Biochemist: A glutamate on a helix of our target, a Tse2 ADP-ribosyltransferase toxin domain-containing protein from Burkholderiales, sits among all three CDRs of the starting nanobody.

The target is: MTNELKRIYEREGKTPRYFDDEVPCELFRGQHPDEYKAQQFLLQPHPGYTRTNQQTGQTVTRLADVKVVERNGEQFVLGCRCTSGEYRGLSTFDKPVSWFKPSWFNFSIAAGTKLPPGLAVTKDGYNRMRNATHYTIAPKDDMPLGLFLQTLKVLADQARFIGK

The nanobody starts as: QVQLVESGGRLVQTGGSLRLSCAASGDITSDYILGWFRQAPGKEREFVAAISLGTGRTYYADSVAGRFTISRDNAKNTVALQMNSLKPEDTAIYYCAAFARLFGRITEIYWGQGTQVTVSS

Computed backbone of the complex, before any changes:
């Protein structure tokens, strides 16, 4: 099973242009309060879930923000240069978008902020619905999960809340 | 909002053939990948086949390559799985799946309710 899905990701995925030194522009993100409570820092990856629509019976699986794999008993987050193309990451935009909810922790990371070693930012493309360009924060290469979360916290400590 | 409805599952003999169909409706774009998974009793759900709506590229599990063919009908918004040379180990509930994508990365999977395929010896 996993190998066949990997083939799909390898053929359908893209390796986008990435920045691995500095945040390329001011990046905006909203953090759901439940995600923040888990680790008490911004930039928490969403864990994913599966739910069934009660009216239609349709089941939907929302994938986690990052792809985690196990290697020799250790968990790794897939990076944006992984050969499988399966990586995911934390969504951001180059400006506040209209759907950022007032009840969430909304924040930005300033242009030119130094990226901690091991992280990258990919420029993904313009999103018409949001009227903004989408960027993804992810590991550059596959990275141990614990180290990734610690590294995200270093970046998150430089984030600034956008009014509440 | 994507809805998937499978049809065509039934009892067939070893060596026989069967065609499954999946009607897809809702907010489906050319970025989606549609496919089939199956789940035998006591086993995990496993990948069978997929087709990219944008490129038309097809993908197959090693266990079904050469025997199964996935195809689509753009006019009817349907995806079909032609299963030939069926074996008892192909017995399973077959689920249609739709992979929703955001900037090339799969973010959500919609699942159909399943259709039973039984292959007798």
């Amino acid at each position: 099973m996993t190998n066949e899905l990997k083939r799909i990701y390898e053929r359908e995925g893209k390796t986008p242009r990435y920045f691995d030194d500095e945040v390329p522009c001011e990046l905006f993100r909203g953090q759901h309060p439940d995600e923040y409570k888990a680790q008490q820092f911004l930039l928490q990856p969403h864990p994913g879930y599966t739910r069934t629509n009660q009216q239609t019976g349709q089941t939907v699986t929302r994938l986690a923000d990052v792809k985690v794999v196990e290697r020799n008993g250790e968990q790794f987050v897939l990076g944006c240069r992984c050969t499988s193309g399966e990586y995911r990451g934390l969504s951001t935009f180059d400006k506040p978008v209209s759907w950022f909810k007032p009840s969430w922790f909304n924040f930005s990371i300033a242009a030119g902020t130094k990226l901690p070693p091991g992280l990258a930012v990919t420029k993904d493309g313009y999103n018409r619905m949001r009227n903004a360009t989408h960027y993804t924060i992810a590991p550059k290469d596959d990275m141990p999960l614990g180290l990734f979360l610690q590294t995200l916290k270093v970046l998150a400590d430089q984030a600034r809340f956008i009014g509440k | 909002q994507v809805q998937l409805v499978e049809s065509g599952g039934r009892l067939v003999q070893t060596g026989g053939s069967l065609r499954l169909s999946c009607a897809a409706s809702g907010d489906i774009t050319s970025d989606y990948i549609l496919g089939w998974f199956r789940q035998a009793p006591g086993k995990e759900r496993e990948f069978v086949a997929a087709i990219s709506l944008g490129t038309g590229r097809t993908y197959y599990a090693d266990s079904v390559a050469g025997r199964f063919t996935i195809s689509r009908d753009n006019a009817k918004n349907t995806v079909a799985l032609q299963m030939n040379s069926l074996k008892p180990e192909d017995t399973a509930i077959y689920y249609c799946a739709a992979f929703a994508r955001l900037f090339g990365r799969i973010t959500e999977i919609y699942w159909g309710q399943g259709t039973q395929v039984t292959v007798s010896s």

How do they meet?

Structural biologist: That glutamate is Glu12, numbering each chain sequentially rather than by an antibody scheme. The binder covers its helix, while CDR3 pairs with the target's Thr59 to Leu63 stretch and reaches toward Asp124. All structures and outcomes here are computed estimates, and none has been measured. Each step edits the reference, our best design so far.

Biochemist: Would swapping the starting design for the I109H variant improve our hit?

Structural biologist: No, a large predicted setback. Ile109 in CDR3 pairs its backbone with the target's Thr61, and with histidine no reliable pose emerges. Isoleucine favors extended backbones, which may support that pairing.

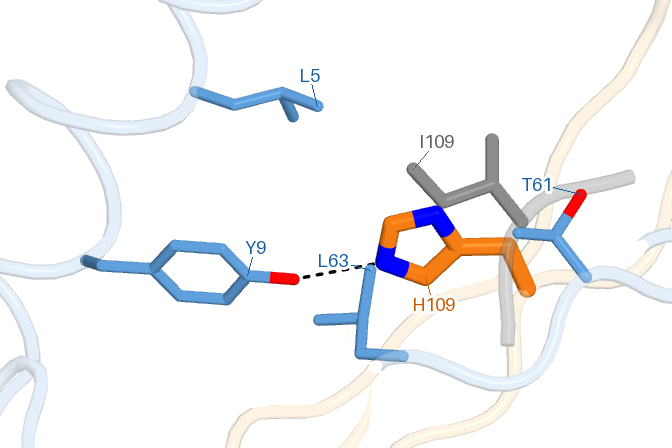
I109H near target Leu5, Tyr9, Thr61 and Leu63, with the old side chain gray, the new one orange and target residues blue. Here and below, any dashes link polar atoms that lie close in one sampled model; the description keeps to bonds found in a majority of the models.

Biochemist: Does I106N leave binding better or worse?

Structural biologist: Worse, as modelled. Ile106 in CDR3 rests against the target's Tyr9, and the asparagine variant's placement is uncertain. A polar amide probably suits that aromatic surface poorly.

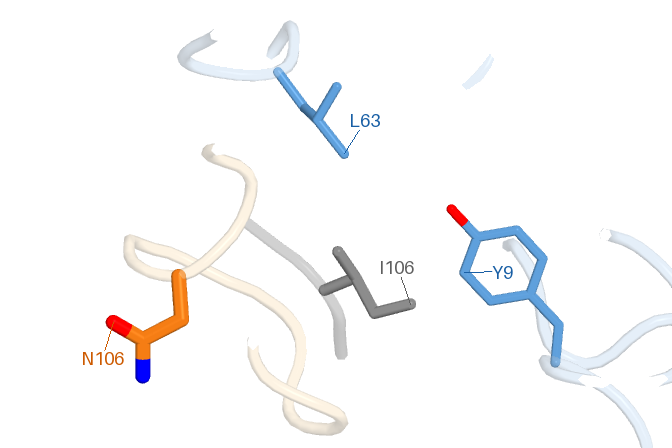
I106N overlaid on the reference pose, beside target Tyr9 and Leu63.

Biochemist: How do Y32M and T107Y together alter the interaction?

Structural biologist: It is predicted to be greatly diminished, with no dependable pose. Tyr32 in CDR1 has no steady target contact, while Thr107 in CDR3 pairs its backbone with the target's Leu63. This step cannot separate their effects.

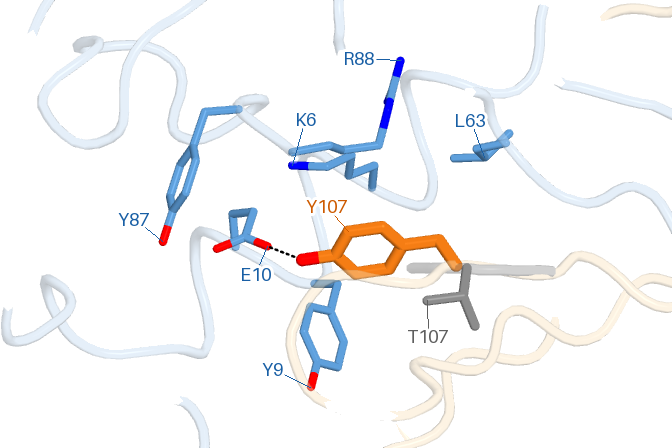
T107Y near target Tyr9, Leu63, Tyr87 and Arg88.

Biochemist: Is F103Y neutral for binding?

Structural biologist: No, it's predicted to be beneficial, and it becomes the reference. Phe103 in CDR3 lies against the target's Asp124, Gly125, Asn127 and His134. Tyrosine keeps most of that packing and hydrogen-bonds to Asn127, so its hydroxyl seems to suit this polar patch.

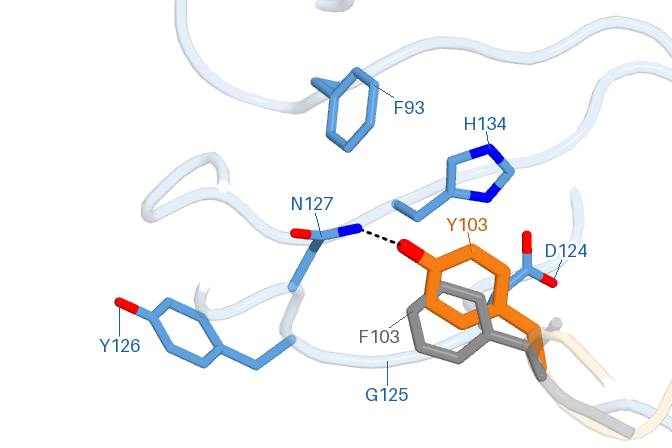
F103Y among target Asp124, Gly125, Asn127 and His134.

Biochemist: What are F99V and I106W likely to do?

Structural biologist: Likely diminish binding, so the reference stays. In CDR3, Phe99 covers the target's Leu5, whereas valine only grazes Tyr9. Trp106 keeps the contact with Tyr9 but trades Leu63 for Glu12. The binder's Thr55 gains a hydrogen bond to Glu12, and its Val2 loses one to Gln58. Lost hydrophobic packing could be the cost, from either edit.

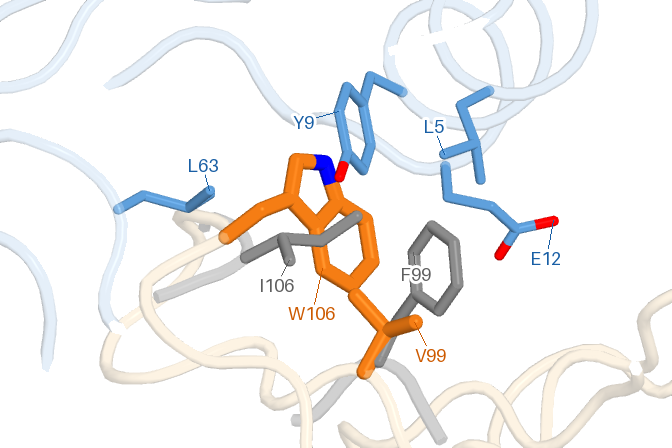
F99V and I106W with target Leu5, Tyr9, Glu12 and Leu63.

Biochemist: Would the variant with R101M and T107Y improve our hit?

Structural biologist: Yes, a predicted improvement, and both edits carry forward. In CDR3, Met101 gives up arginine's salt bridge and hydrogen bond to the target's Glu12, though the binder's Thr55 now bonds to that glutamate. Tyr107 keeps the backbone pairing with Leu63. These contacts don't readily explain the gain or assign credit. Since Tyr107 is tolerated here, the earlier setback may reflect Y32M or the different background.

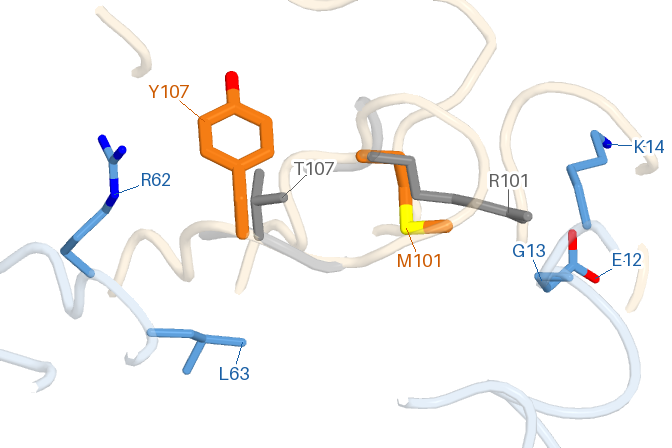
R101M and T107Y near target Glu12, Lys14, Arg62 and Leu63.

Biochemist: Does Y103F leave binding better or worse?

Structural biologist: Worse, by prediction, so tyrosine stays. The ring still meets the target's Asp124, Gly125 and His134, but the hydrogen bond to Asn127 disappears. Both directions of this swap point to the hydroxyl.

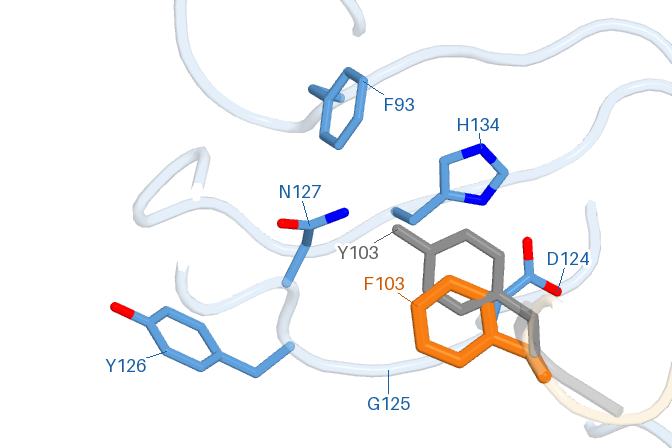
Y103F beside target Asp124, Gly125, Asn127 and His134.

Biochemist: How does R57N alter the interaction?

Structural biologist: It leaves the modelled interaction essentially unaltered, and the reference keeps arginine. Arg57 in CDR2 forms a salt bridge with the target's Glu12 and bonds to Arg11's backbone, but sits near Arg11's positive charge. Asparagine hydrogen-bonds to both residues, so losing attraction and repulsion together may even out.

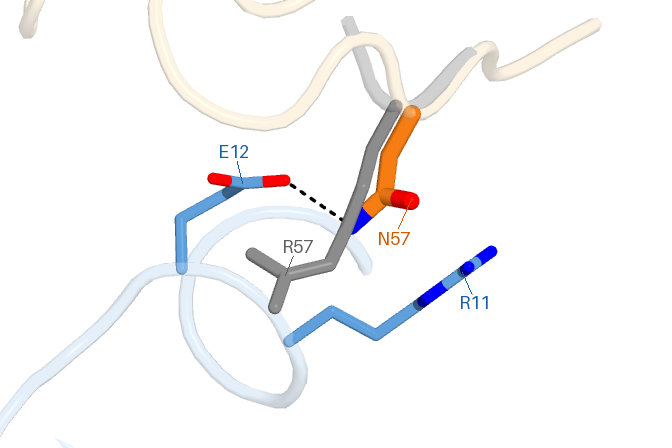
R57N facing target Arg11 and Glu12.

Biochemist: Is A100R a neutral change?

Structural biologist: No, it's computed to be beneficial and joins the reference. Neither alanine nor arginine at this CDR3 position steadily touches the target. Neighboring Met101, however, now settles against the target's Tyr9 and Glu12, suggesting an indirect effect on loop shape.

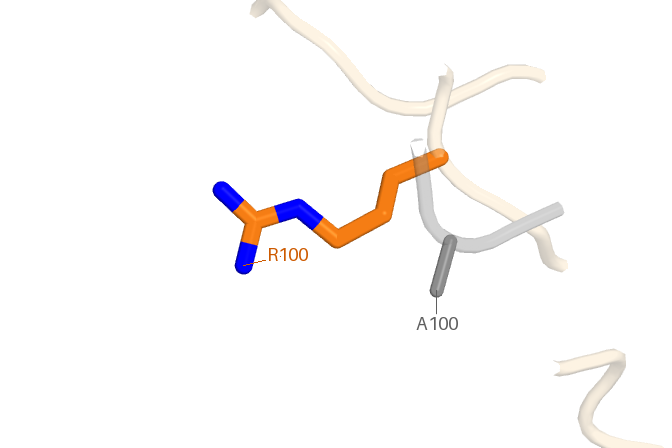
A100R, with no target residue close enough to be drawn.

Biochemist: What are I109P and Y110W likely to do?

Structural biologist: Likely diminish binding sharply, and no convincing pose remains. Proline lacks the amide hydrogen that Ile109 can offer when pairing with the target's Thr61. That is a plausible cause, but tryptophan may also disturb Tyr110's fit against the target's Gln58 and Val60.

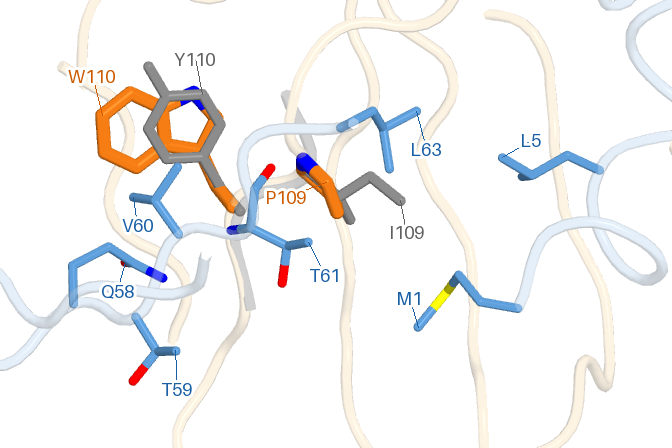
I109P and Y110W overlaid on the reference pose, along target Gln58, Thr59, Val60 and Thr61.

Biochemist: Would swapping to the I33H variant improve our hit?

Structural biologist: No, a major predicted setback. Ile33 in CDR1 leans on the target's Glu12, and the histidine variant cannot be placed reliably. Its polar ring may fit badly there, although the contacts leave the cause open.

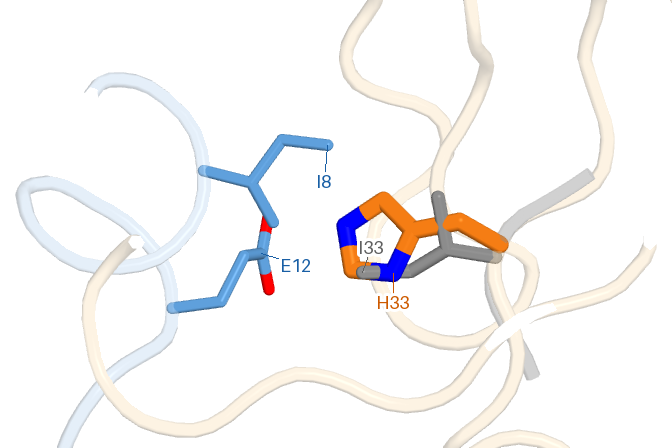
I33H overlaid on the reference pose, near target Ile8 and Glu12.

Biochemist: Do Y59W and I106T leave binding better or worse?

Structural biologist: Worse, in the prediction. Tyr59 in CDR2 spans the target's Arg7, Ile8, Arg11 and Glu12, hydrogen-bonding to the last, while tryptophan retains only Ile8. The binder's Thr55 and Met101 also lose touch with Glu12. Thr106 still contacts Tyr9 and Leu63, so I suspect Y59W, though it isn't isolated.

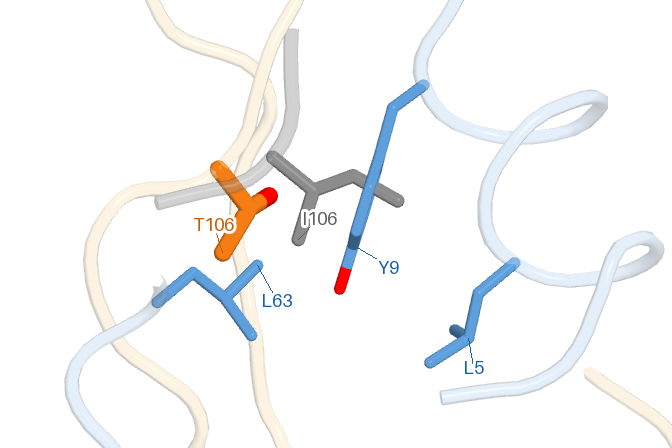
I106T beside target Leu5, Tyr9 and Leu63.

Biochemist: How does Y107V alter the interaction?

Structural biologist: The predicted interaction is diminished. Backbone pairing with the target's Leu63 survives, but the binder's Met101 slips off Tyr9 and its Glu108 off Val60. The tyrosine may help position the surrounding loop.

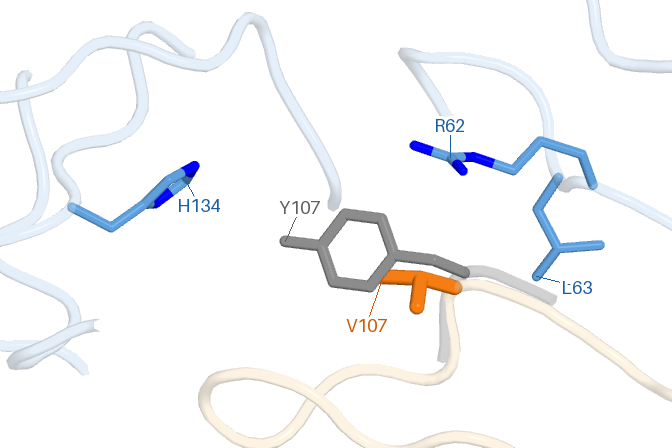
Y107V near target Arg62, Leu63 and His134.

Biochemist: Is E108D neutral?

Structural biologist: Yes, about neutral as modelled, so glutamate stays. Glu108 in CDR3 lies across the target's Val60 and Arg62. The shorter aspartate keeps Val60 and exchanges packing on Arg62 for a salt bridge, apparently an even trade.

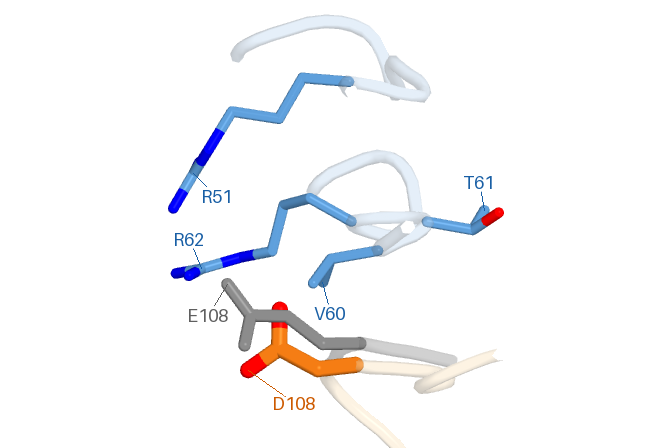
E108D beside target Val60 and Arg62.

Biochemist: What are R105Y and I109W likely to do?

Structural biologist: Likely weaken binding greatly, leaving no trustworthy pose. Arg105 in CDR3 forms a salt bridge with the target's Asp124, hydrogen-bonds to Tyr87 and Thr136, and rests on Tyr87 and Arg88. Tyrosine cannot supply that charge, and tryptophan may crowd the pairing with Thr61. Either could be responsible.

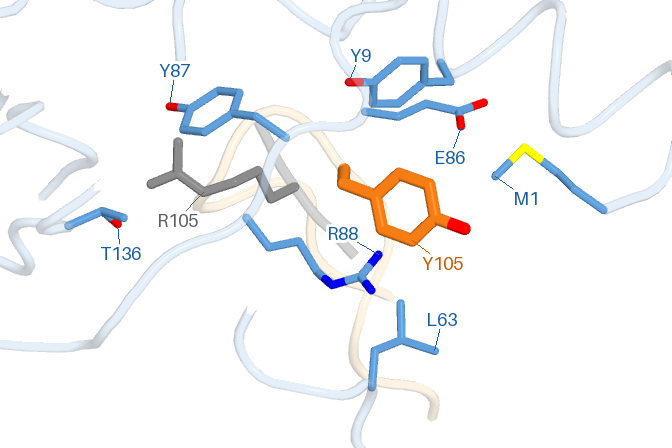
R105Y near target Tyr87, Arg88 and Thr136.

Biochemist: Would the R105H variant improve our hit?

Structural biologist: No, a large predicted setback. Histidine still touches the target's Tyr87 and bonds to its backbone, but loses Asp124, Thr136 and Arg88. This single edit suggests that arginine's reach and charge matter.

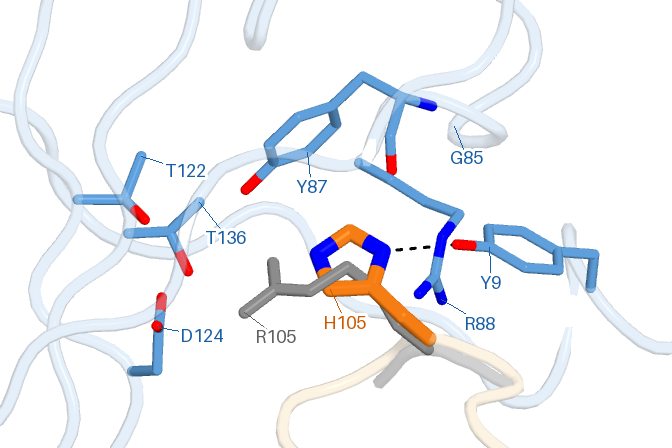
R105H among target Tyr87, Arg88, Asp124 and Thr136.

Biochemist: Does S52K leave binding better or worse?

Structural biologist: Better, as computed, and it becomes the reference. Ser52 in CDR2 by now only brushes the target's Glu12. The longer, positive lysine lies against it and forms a salt bridge, which seems to outweigh the loss of the binder's Thr55 hydrogen bond there.

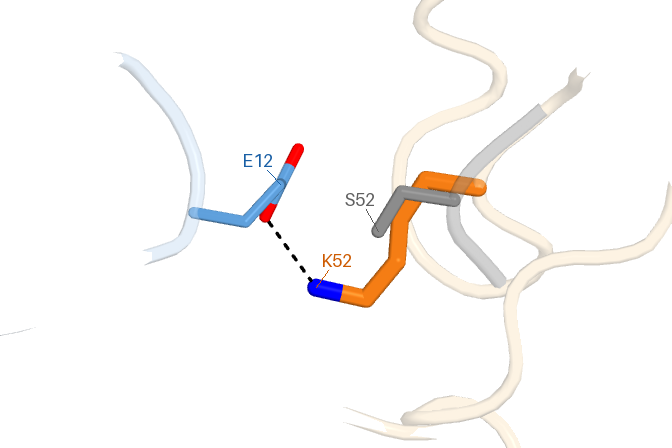
S52K beside target Glu12.

Biochemist: Which design comes out best overall?

Structural biologist: The one carrying S52K, A100R, R101M, F103Y and T107Y. It has a confidently modelled interface and is predicted to bind far better than the start.

Its sequence is: QVQLVESGGRLVQTGGSLRLSCAASGDITSDYILGWFRQAPGKEREFVAAIKLGTGRTYYADSVAGRFTISRDNAKNTVALQMNSLKPEDTAIYYCAAFRMLYGRIYEIYWGQGTQVTVSS

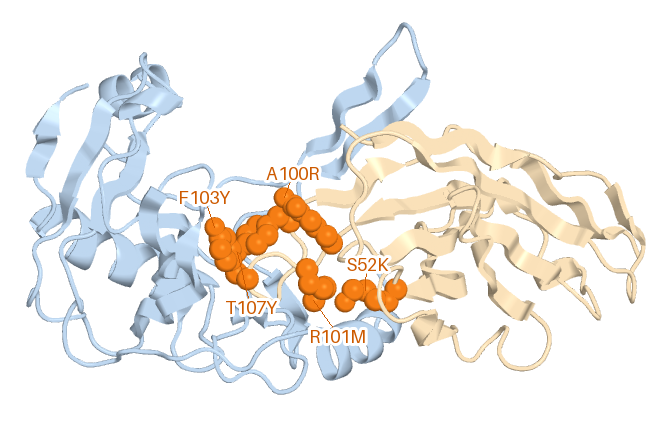
The final complex, with the target pale blue, the binder pale orange and the side chains that differ from the start as orange spheres.

Biochemist: So what does this target want from a binder?

Structural biologist: On the target's helix, the predictions favor surrounding Glu12 with the binder's Lys52 for charge and Tyr59 for packing and a hydrogen bond. Position 57 accepts arginine or asparagine, and 101 need not be charged. Hydrophobic Phe47, Phe99, Met101 and Ile106 cover the nearby Leu5, Ile8 and Tyr9.

Along the target's Thr59 to Leu63, they favor keeping the backbone pairing from the binder's Tyr107, Ile109 and Trp111, with either acidic residue at 108. Around the target's Asp124, they favor Arg105 for its long, charged side chain and Tyr103 for its hydroxyl toward Asn127. Arg100 appears to help indirectly.

They argue against histidine at binder positions 33, 105 or 109, asparagine at 106, valine at 107 and phenylalanine at 103. Proline or tryptophan at 109 and tryptophan at 59 also look risky, though each appears only alongside another edit.